# A nanobody against a FeoA-like domain

How does a binder cover a surface where opposite charges sit among small hydrophobic side chains and exposed backbone? Every polar group it takes away from water needs a new partner, while the nonpolar patches need a close fit. This site, made largely of strands and loops, belongs to a ferrous iron transporter FeoA-like domain-containing protein from Acidithiobacillus.

Target: MTQVLSPHRLSSARAGEQVEICAIQTSAQERRRLLGLGLRPGCLAQICQGPNAQGAVLQIGSVRIALGRPWLESIAVRRFGGPTLKAGNRQDD

Starting nanobody: QVQLVESGGGVVQPGRSLRLSCAASGFTSGITVMGWYRQAPGKQRELVASIFIDSGYKNYADSVKGRFTISRDNSKNTMYLQMNSLKPEDTAVYYCAKEVYTRNDASVYWGQGTQVTVSS

The two are predicted to dock like this:
């Protein structure tokens, strides 16, 4: 039996980690803005600063993006090369 | 019901290649990313390669960049991992996974795993 697990949020990442952006669950207007800056599902981001009270700074390719703290809970991520989301012991039937 | 079945594992010498396959079935709805994870004895499972189904974007862990290639056939029901220049540290059980993201949720589906052993 496959168990649904909550995704990691950008707020749970730490400086120095590389994360894959999986989903952007902001308003449609804010999502469009972030897409224009290069923050999109499928991109890899390096956490340069934070997360902290002022937010976080991400590096995507040659671009750095500053995100305010409210947005950190709205972006689903996963860690590349590190421990994965807990998938349960698998599949019953 | 979603089912994933891996194949293609085996025992090979360092420097050789293997190609893993993942046959996927079942319907899901949402943003879909597939990938290969691996788990070595005594370690946690780690993501090594991913592919986003709609956009075709691919990502790799630093430890496998330039050596592994994830791909999917034209029918989109089989995903592959081409593993070149294999090293002993690549020894692990390899799992394919399908991750589906909706607005508020994520589901992860796993295969049974296939063993890859790289040794002299």

All structures and outcomes here are predictions from a model, plausible but never measured. Numbering runs sequentially along each chain, without an antibody scheme. Each mutant carries one or two swaps in the binder and is compared with the baseline, the best design so far.

## CDR2 and CDR3 over the strands

Problem: With alanine in place of Phe52 and isoleucine in place of Tyr101, would the binder hold the target more firmly?

Solution: No, far less firmly, the model predicts. Phe52, in the CDR2 loop, covers target Glu20, Cys22, Pro41 and Gly42, while Tyr101, in CDR3, covers target Pro7, Cys22 and Ala23. Without both rings, no reliable binding position emerges. Lost packing is a likely cause, though neither swap can be blamed alone.

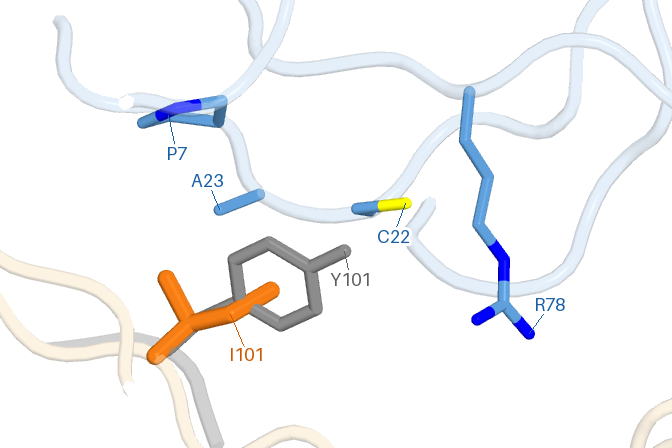
Isoleucine (orange) in place of Tyr101 (gray), overlaid on the earlier pose, with target Pro7, Cys22 and Ala23 in blue. The close-ups each come from a single predicted structure, whose polar contacts are dashed; the discussion ignores those that don't recur across predictions.

Problem: Plainly put, does valine in place of Asn59 help or harm binding?

Solution: It greatly harms predicted binding. This CDR2 asparagine hydrogen-bonds to target Glu20 and the backbone of target Gly42, and rests against target Leu44 and Phe80. Valine's side chain cannot make those bonds, which may be why the mutant cannot be placed with confidence.

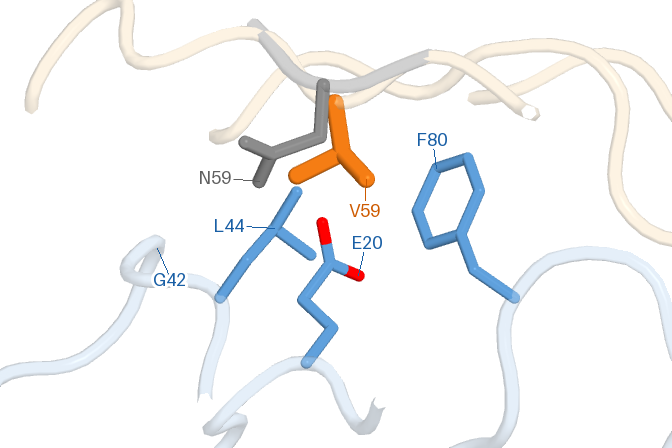
Valine in place of Asn59, overlaid on the earlier pose beside target Glu20 and Gly42.

Problem: Can you say whether the binder attaches better with tyrosine in place of Arg103?

Solution: Yes, it is predicted to attach better, and this becomes the baseline. Arg103, in CDR3, bonds through its backbone to target Gln25, which tyrosine only grazes. Binder Arg45 also loses contact with target Thr84, so the contacts do not explain the gain.

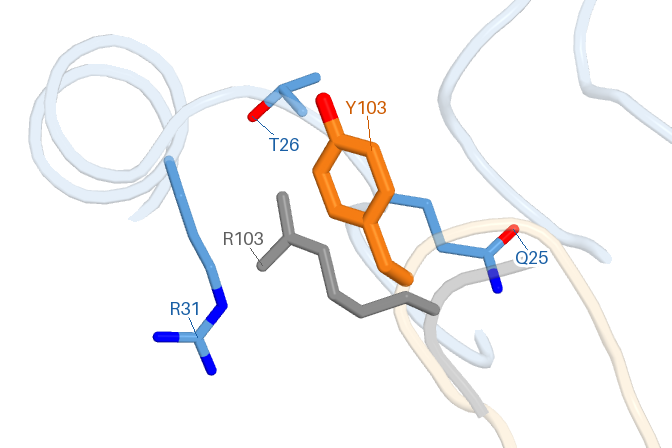
Tyrosine in place of Arg103, near target Gln25, Thr26 and Arg31.

Problem: What would you expect from phenylalanine in place of Tyr101?

Solution: Expect much weaker binding. The tyrosine lies against target Pro7, Cys22, Ala23 and Ala76. Phenylalanine lacks only the hydroxyl, yet the modelled complex becomes uncertain. No hydrogen bond from that hydroxyl to the target is evident, leaving the size of the loss unexplained.

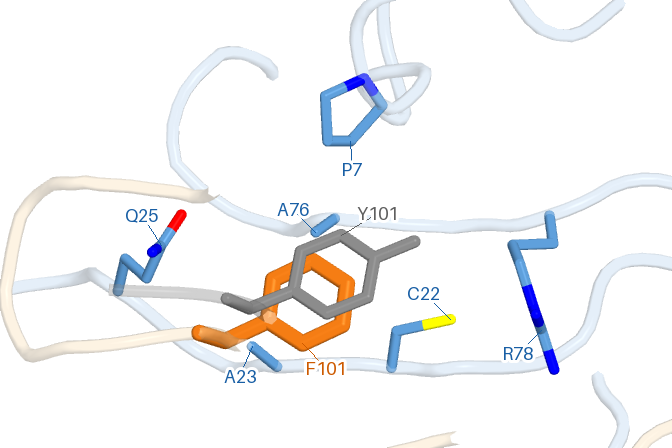
Phenylalanine in place of Tyr101, near target Pro7, Cys22, Ala23 and Ala76.

Problem: Which way does affinity move with proline in place of Ala106 and threonine in place of Val108?

Solution: Predicted affinity moves sharply downward. In CDR3, Ala106 touches target Pro7, and Val108 pairs backbone to backbone with target Gln3. The mutant has no dependable docking position. Proline may distort this stretch, but threonine's added polarity could also matter.

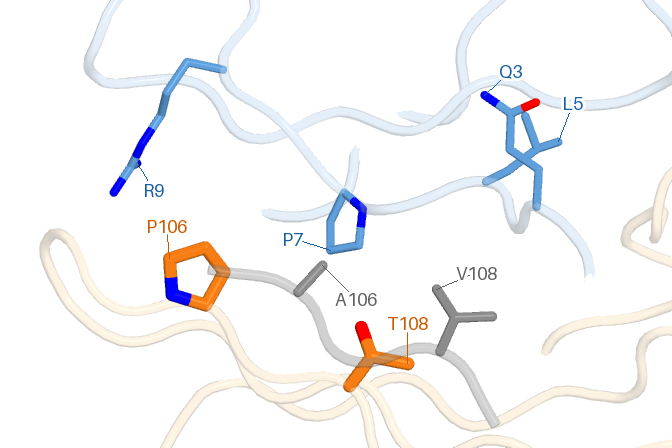
Proline and threonine in place of Ala106 and Val108, near target Gln3, Leu5 and Pro7.

Problem: With tyrosines in place of both Asn59 and Asn104, would the binder hold on more firmly?

Solution: No, the predicted hold is far weaker, with no trustworthy pose. Asn59 bonds to target Glu20 and Gly42, and the backbone of Asn104, in CDR3, bonds to target Arg9. A bulky ring probably fits poorly where Asn59 sits, although the two effects are not separated.

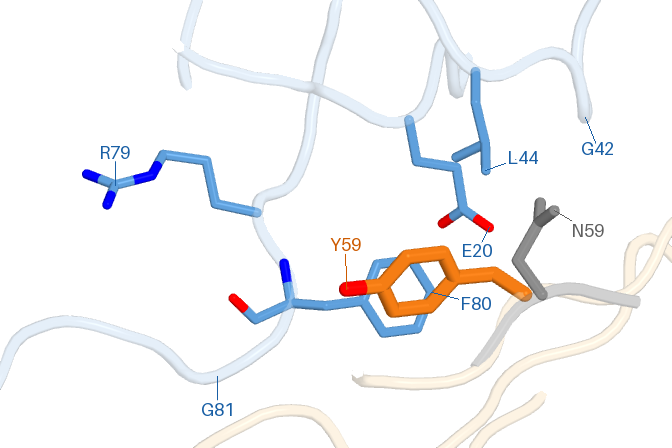
Tyrosine in place of Asn59, overlaid on the earlier pose beside target Glu20, Leu44 and Phe80.

Problem: Do valine in place of Ile31 and glutamate in place of Tyr101 help or harm?

Solution: They harm modelled binding severely. Ile31, in CDR1, only brushes target Cys22 and Ala23, whereas Tyr101 covers them. No convincing complex forms. Putting a charge on that nonpolar patch is plausibly costly, though shortening Ile31 may contribute.

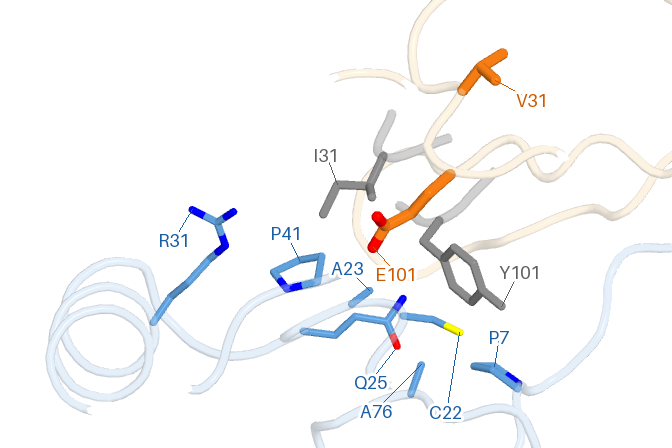
Valine and glutamate in place of Ile31 and Tyr101, overlaid on the earlier pose near target Cys22 and Ala23.

## The charged residues and their surroundings

Problem: Does the binder attach better with phenylalanine in place of Glu99 and methionine in place of Val108?

Solution: No, it attaches much less well in the model, which cannot settle its position. Glu99, in CDR3, forms a salt bridge with target Arg78 that phenylalanine cannot replace. Methionine could in principle keep Val108's backbone bond to target Gln3, so the lost charge is the likelier, though unproven, cause.

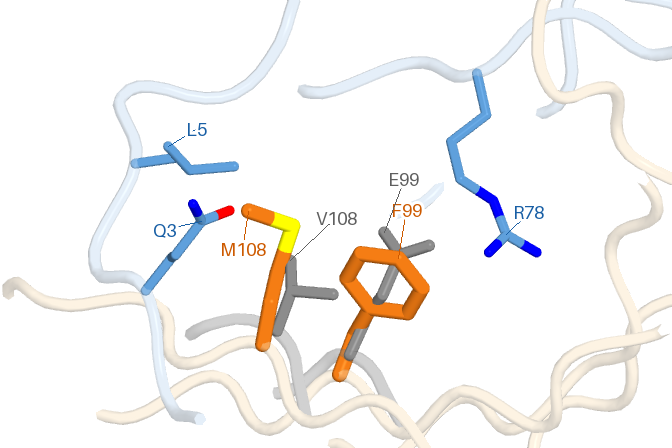
Phenylalanine and methionine in place of Glu99 and Val108, overlaid on the earlier pose near target Gln3, Leu5 and Arg78.

Problem: What would you expect from leucine in place of Asn59 and glutamine in place of Thr102?

Solution: Expect far weaker binding. Leucine is about asparagine's size but has no amide to offer target Glu20 and Gly42. Thr102, in CDR3, bonds through its backbone to target Gln25; with the mutant's placement unresolved, we cannot tell whether that bond survives or which swap costs more.

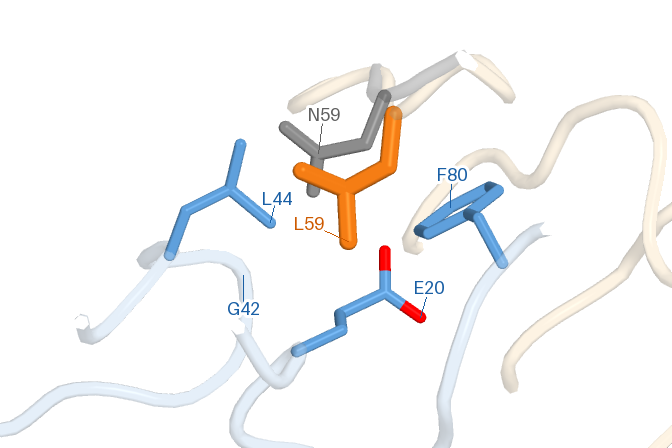
Leucine in place of Asn59, overlaid on the earlier pose beside target Glu20, Gly42 and Leu44.

Problem: Where does affinity go with lysine in place of Tyr101 and tryptophan in place of Asn104?

Solution: Steeply downward, by prediction, and no credible pose remains. Lysine brings a flexible, charged chain where a ring covers target Pro7, Cys22, Ala23 and Ala76. Tryptophan adds bulk where the binder's backbone meets target Arg9. Either could unsettle CDR3.

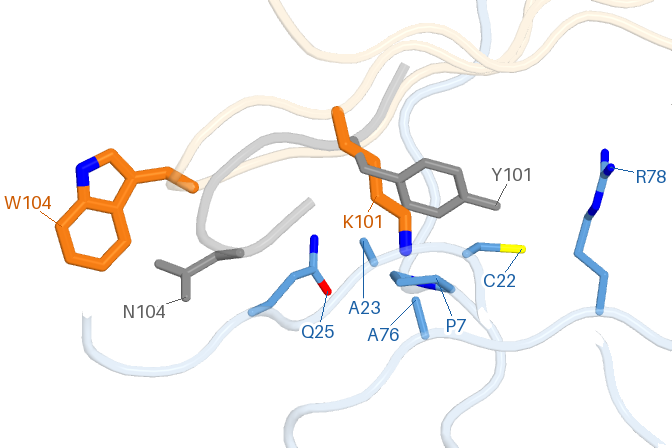
Lysine and tryptophan in place of Tyr101 and Asn104, overlaid on the earlier pose near target Pro7, Cys22 and Gln25.

## The target's N-terminal stretch

Problem: With tyrosine in place of Ser107 and arginine in place of Tyr109, would the hold be firmer?

Solution: Yes, firmer in the model, and both swaps join the baseline. Ser107 only skims target Gln3 and Val4, whereas tyrosine lies against target Thr2 and Val4. Arg109 trades its predecessor's packing on target Thr2 for light contact with target Met1 and Thr2. Elsewhere, binder Ile31, Tyr57 and Val108 gain packing against target Pro41, Arg40 and Leu5, respectively. The pair may seat the whole binder more closely.

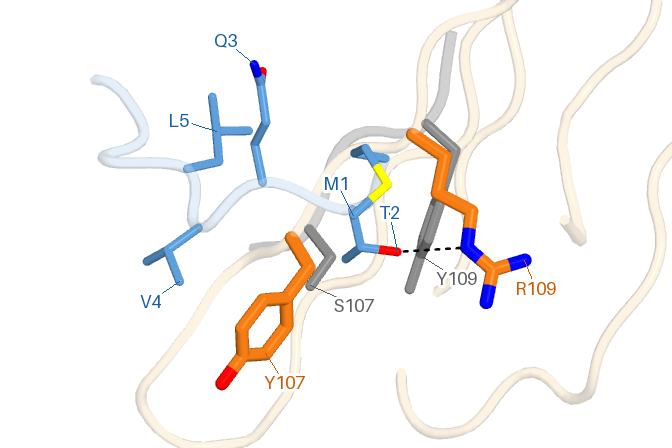
Tyrosine and arginine in place of Ser107 and Tyr109, near target Met1, Thr2 and Val4.

## CDR1 and CDR2 around the target's charges

Problem: Do serine in place of Val33 and arginine in place of Tyr57 help or harm?

Solution: They help predicted binding, and both carry forward. In CDR1, Val33 hardly reaches target Arg78, but serine hydrogen-bonds to it. In CDR2, Arg57 lies on target Gly42 and Cys43, giving up tyrosine's hydrogen bond and packing with target Arg40 and bringing like charges close. Binder Glu99 also loses packing against target Arg78. The serine bond may outweigh these costs, but it is not tested alone.

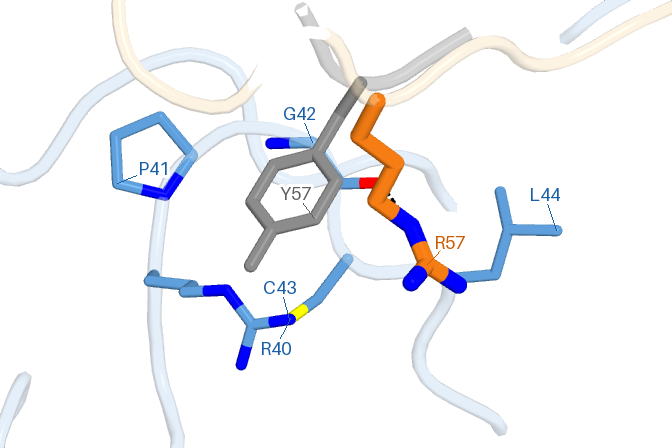
Arginine in place of Tyr57, near target Arg40, Gly42 and Cys43.

Problem: Can you say whether leucine in place of Phe52 makes the binder attach better?

Solution: No, predicted attachment is far poorer. Phenylalanine spans target Glu20, Cys22, Pro41 and Gly42, of which leucine reaches only Pro41. Binder Ala106 also loses contact with target Leu5. Being hydrophobic seems insufficient here without the ring's breadth.

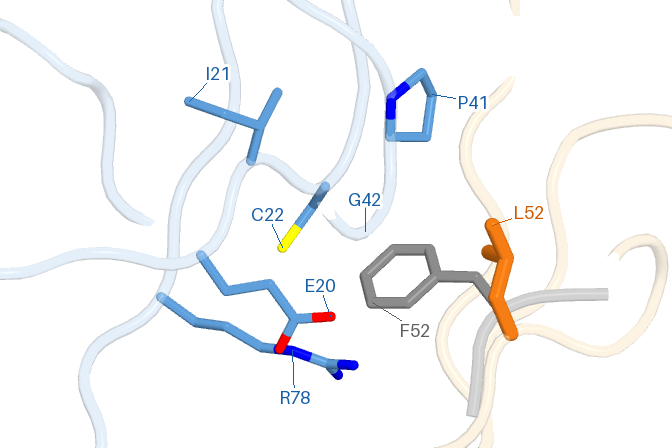
Leucine in place of Phe52, near target Glu20, Cys22, Pro41 and Gly42.

Problem: What would you expect from tyrosine in place of Arg57 and serine in place of Asp105?

Solution: Expect roughly unchanged binding, so the baseline stays. Tyrosine keeps the contacts with target Gly42 and Cys43 and adds packing on target Arg40, while binder Tyr37 gains a bond to target Arg78. Ser105, in CDR3, keeps aspartate's backbone bond to target Gln25. Both positions look tolerant, unless opposing effects cancel.

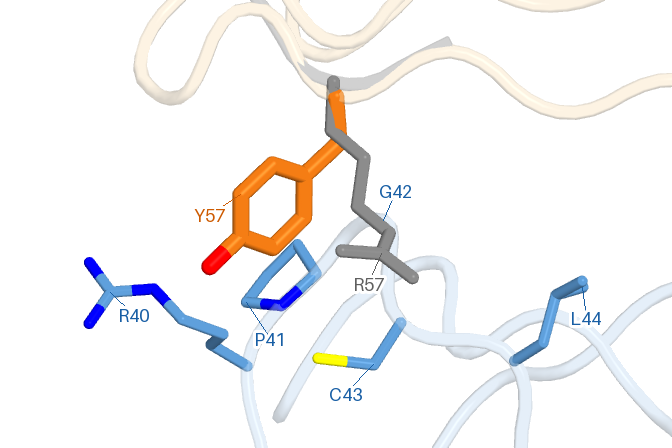
Tyrosine in place of Arg57, near target Arg40, Gly42 and Cys43.

Problem: Which way does affinity move with aspartate in place of Ser33?

Solution: Computed affinity falls a long way. Serine hydrogen-bonds to target Arg78, and although aspartate might seem a natural partner for arginine, the model finds no reliable arrangement. Perhaps a second acid is poorly tolerated where binder Glu99 already pairs with that arginine.

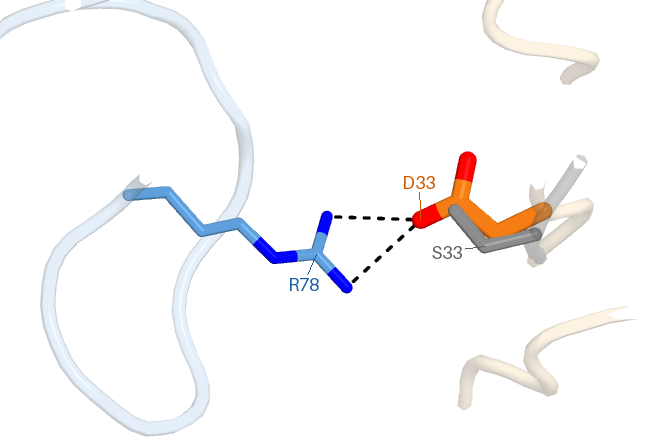
Aspartate in place of Ser33, near target Arg78.

Problem: With lysine in place of Asn59, would the binder hold on more firmly?

Solution: No, far less firmly, by prediction. Lysine makes a salt bridge with target Glu20, but loses the bond to target Gly42 and approaches the positive target Arg78. The binder shifts: Ser33 and Leu47 lose their contacts with target Arg78, and Glu46 leaves target Gly81. New packing by binder Arg57 and Tyr101 apparently cannot compensate.

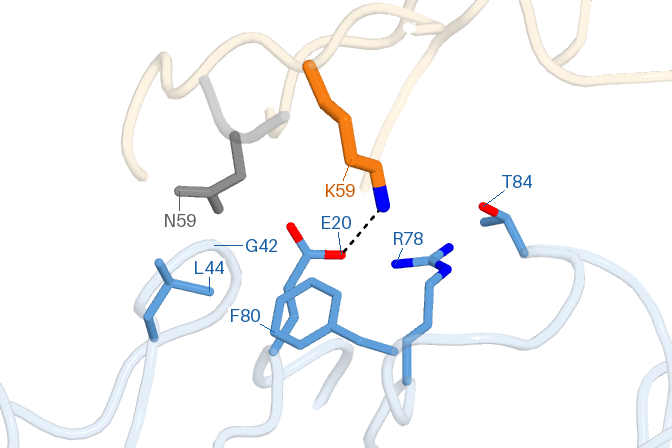
Lysine in place of Asn59, near target Glu20, Gly42 and Arg78.

Problem: Plainly put, does tyrosine in place of Phe52 help or harm?

Solution: It harms predicted binding. Tyrosine hydrogen-bonds to target Glu20 and Arg78 but leaves target Cys22, and the binder shifts. Among other gains, binder Arg57 forms a salt bridge with target Glu20, yet the same Ser33, Glu46 and Leu47 contacts vanish as in the previous mutant. Accommodating the hydroxyl seems to cost more than the new bonds return.

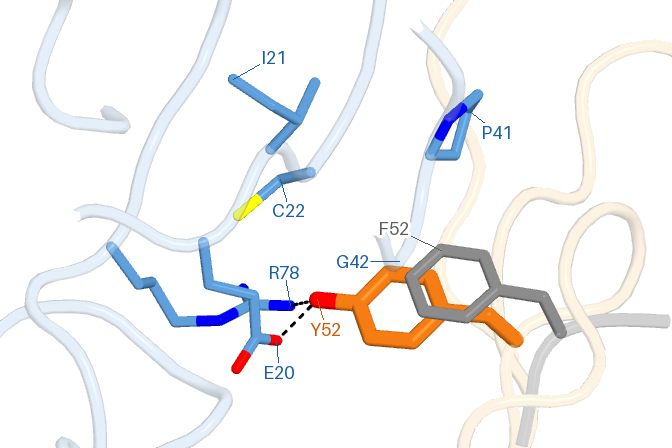
Tyrosine in place of Phe52, near target Glu20, Cys22 and Arg78.

## The middle of CDR3

Problem: On the present baseline, does the binder attach better with phenylalanine in place of Tyr101?

Solution: No, it is predicted to attach less well, though this time a pose survives. The ring still covers target Pro7, Cys22, Ala23 and Ala76, but both it and binder Ala106 lose target Leu5, and binder Tyr103 leaves target Thr26. Binder Asn104 and Asp105 gain contacts, so the hydroxyl may influence how the whole loop sits.

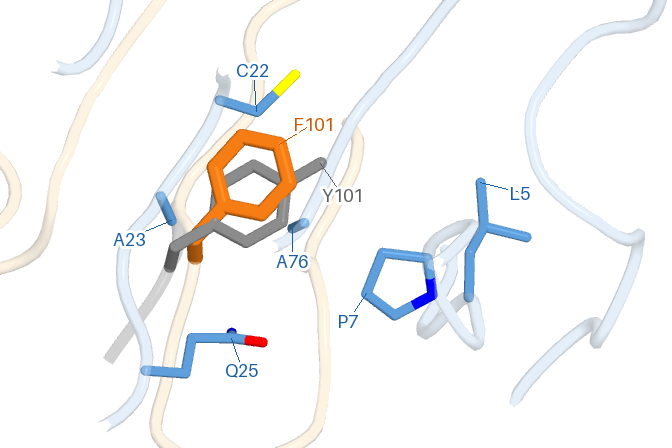
Phenylalanine in place of Tyr101, near target Leu5, Pro7 and Cys22.

Problem: What would you expect from threonine in place of Asn104?

Solution: Expect stronger binding, probably, and this mutant becomes the baseline. Both the old and new residues only graze target Gln25, so the contacts offer no explanation.

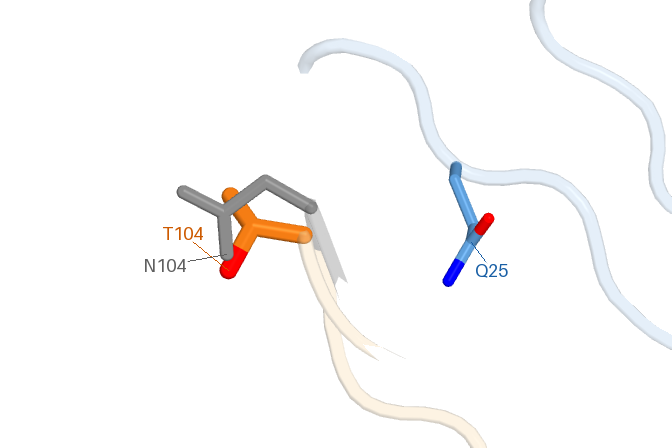
Threonine in place of Asn104, near target Gln25.

## The whole interface

That mutant is the best design overall, carrying Ser33, Arg57, Tyr103, Thr104, Tyr107 and Arg109. Its interface is confidently modelled, and its predicted binding is far better than the starting nanobody's.

Final nanobody: QVQLVESGGGVVQPGRSLRLSCAASGFTSGITSMGWYRQAPGKQRELVASIFIDSGRKNYADSVKGRFTISRDNSKNTMYLQMNSLKPEDTAVYYCAKEVYTYTDAYVRWGQGTQVTVSS

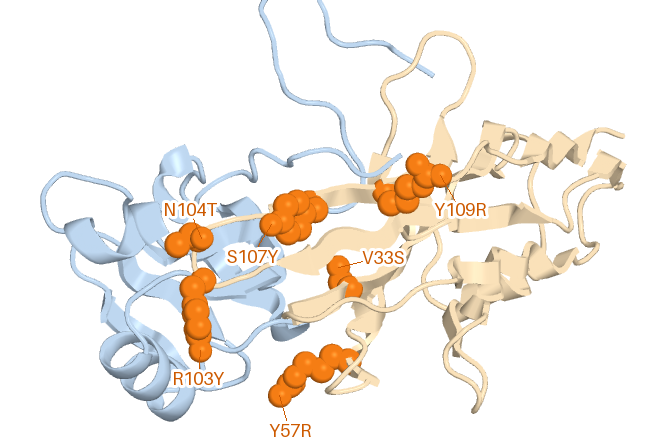
The final complex, with the target pale blue, the binder pale orange and side chains changed from the start as orange spheres.

What does this target want? The predictions favor phenylalanine at binder position 52 and tyrosine at 101 over the patch around target Cys22, with asparagine at 59 bonding to target Glu20 and Gly42. Target Arg78 appears best served by binder Glu99 and a small, neutral hydrogen-bonding side chain at 33. Binder Leu47, in the framework, lies on target Arg78 and Phe80, though no swap tests it.

The predicted room for improvement lies mostly toward the edges: tyrosine at 103, threonine at 104, and Tyr107 together with Arg109, where the CDR3 backbone pairs with target Gln3 and Leu5. Position 57 appears to accept arginine or tyrosine.

The predictions argue against shrinking either central ring, exchanging phenylalanine and tyrosine at those positions, replacing Asn59, or putting aspartate at 33. Charge at 101, proline at 106 and loss of Glu99 look risky, though only from paired swaps. They also discourage adding a hydrogen bond or salt bridge that displaces the contacts already holding the binder in place.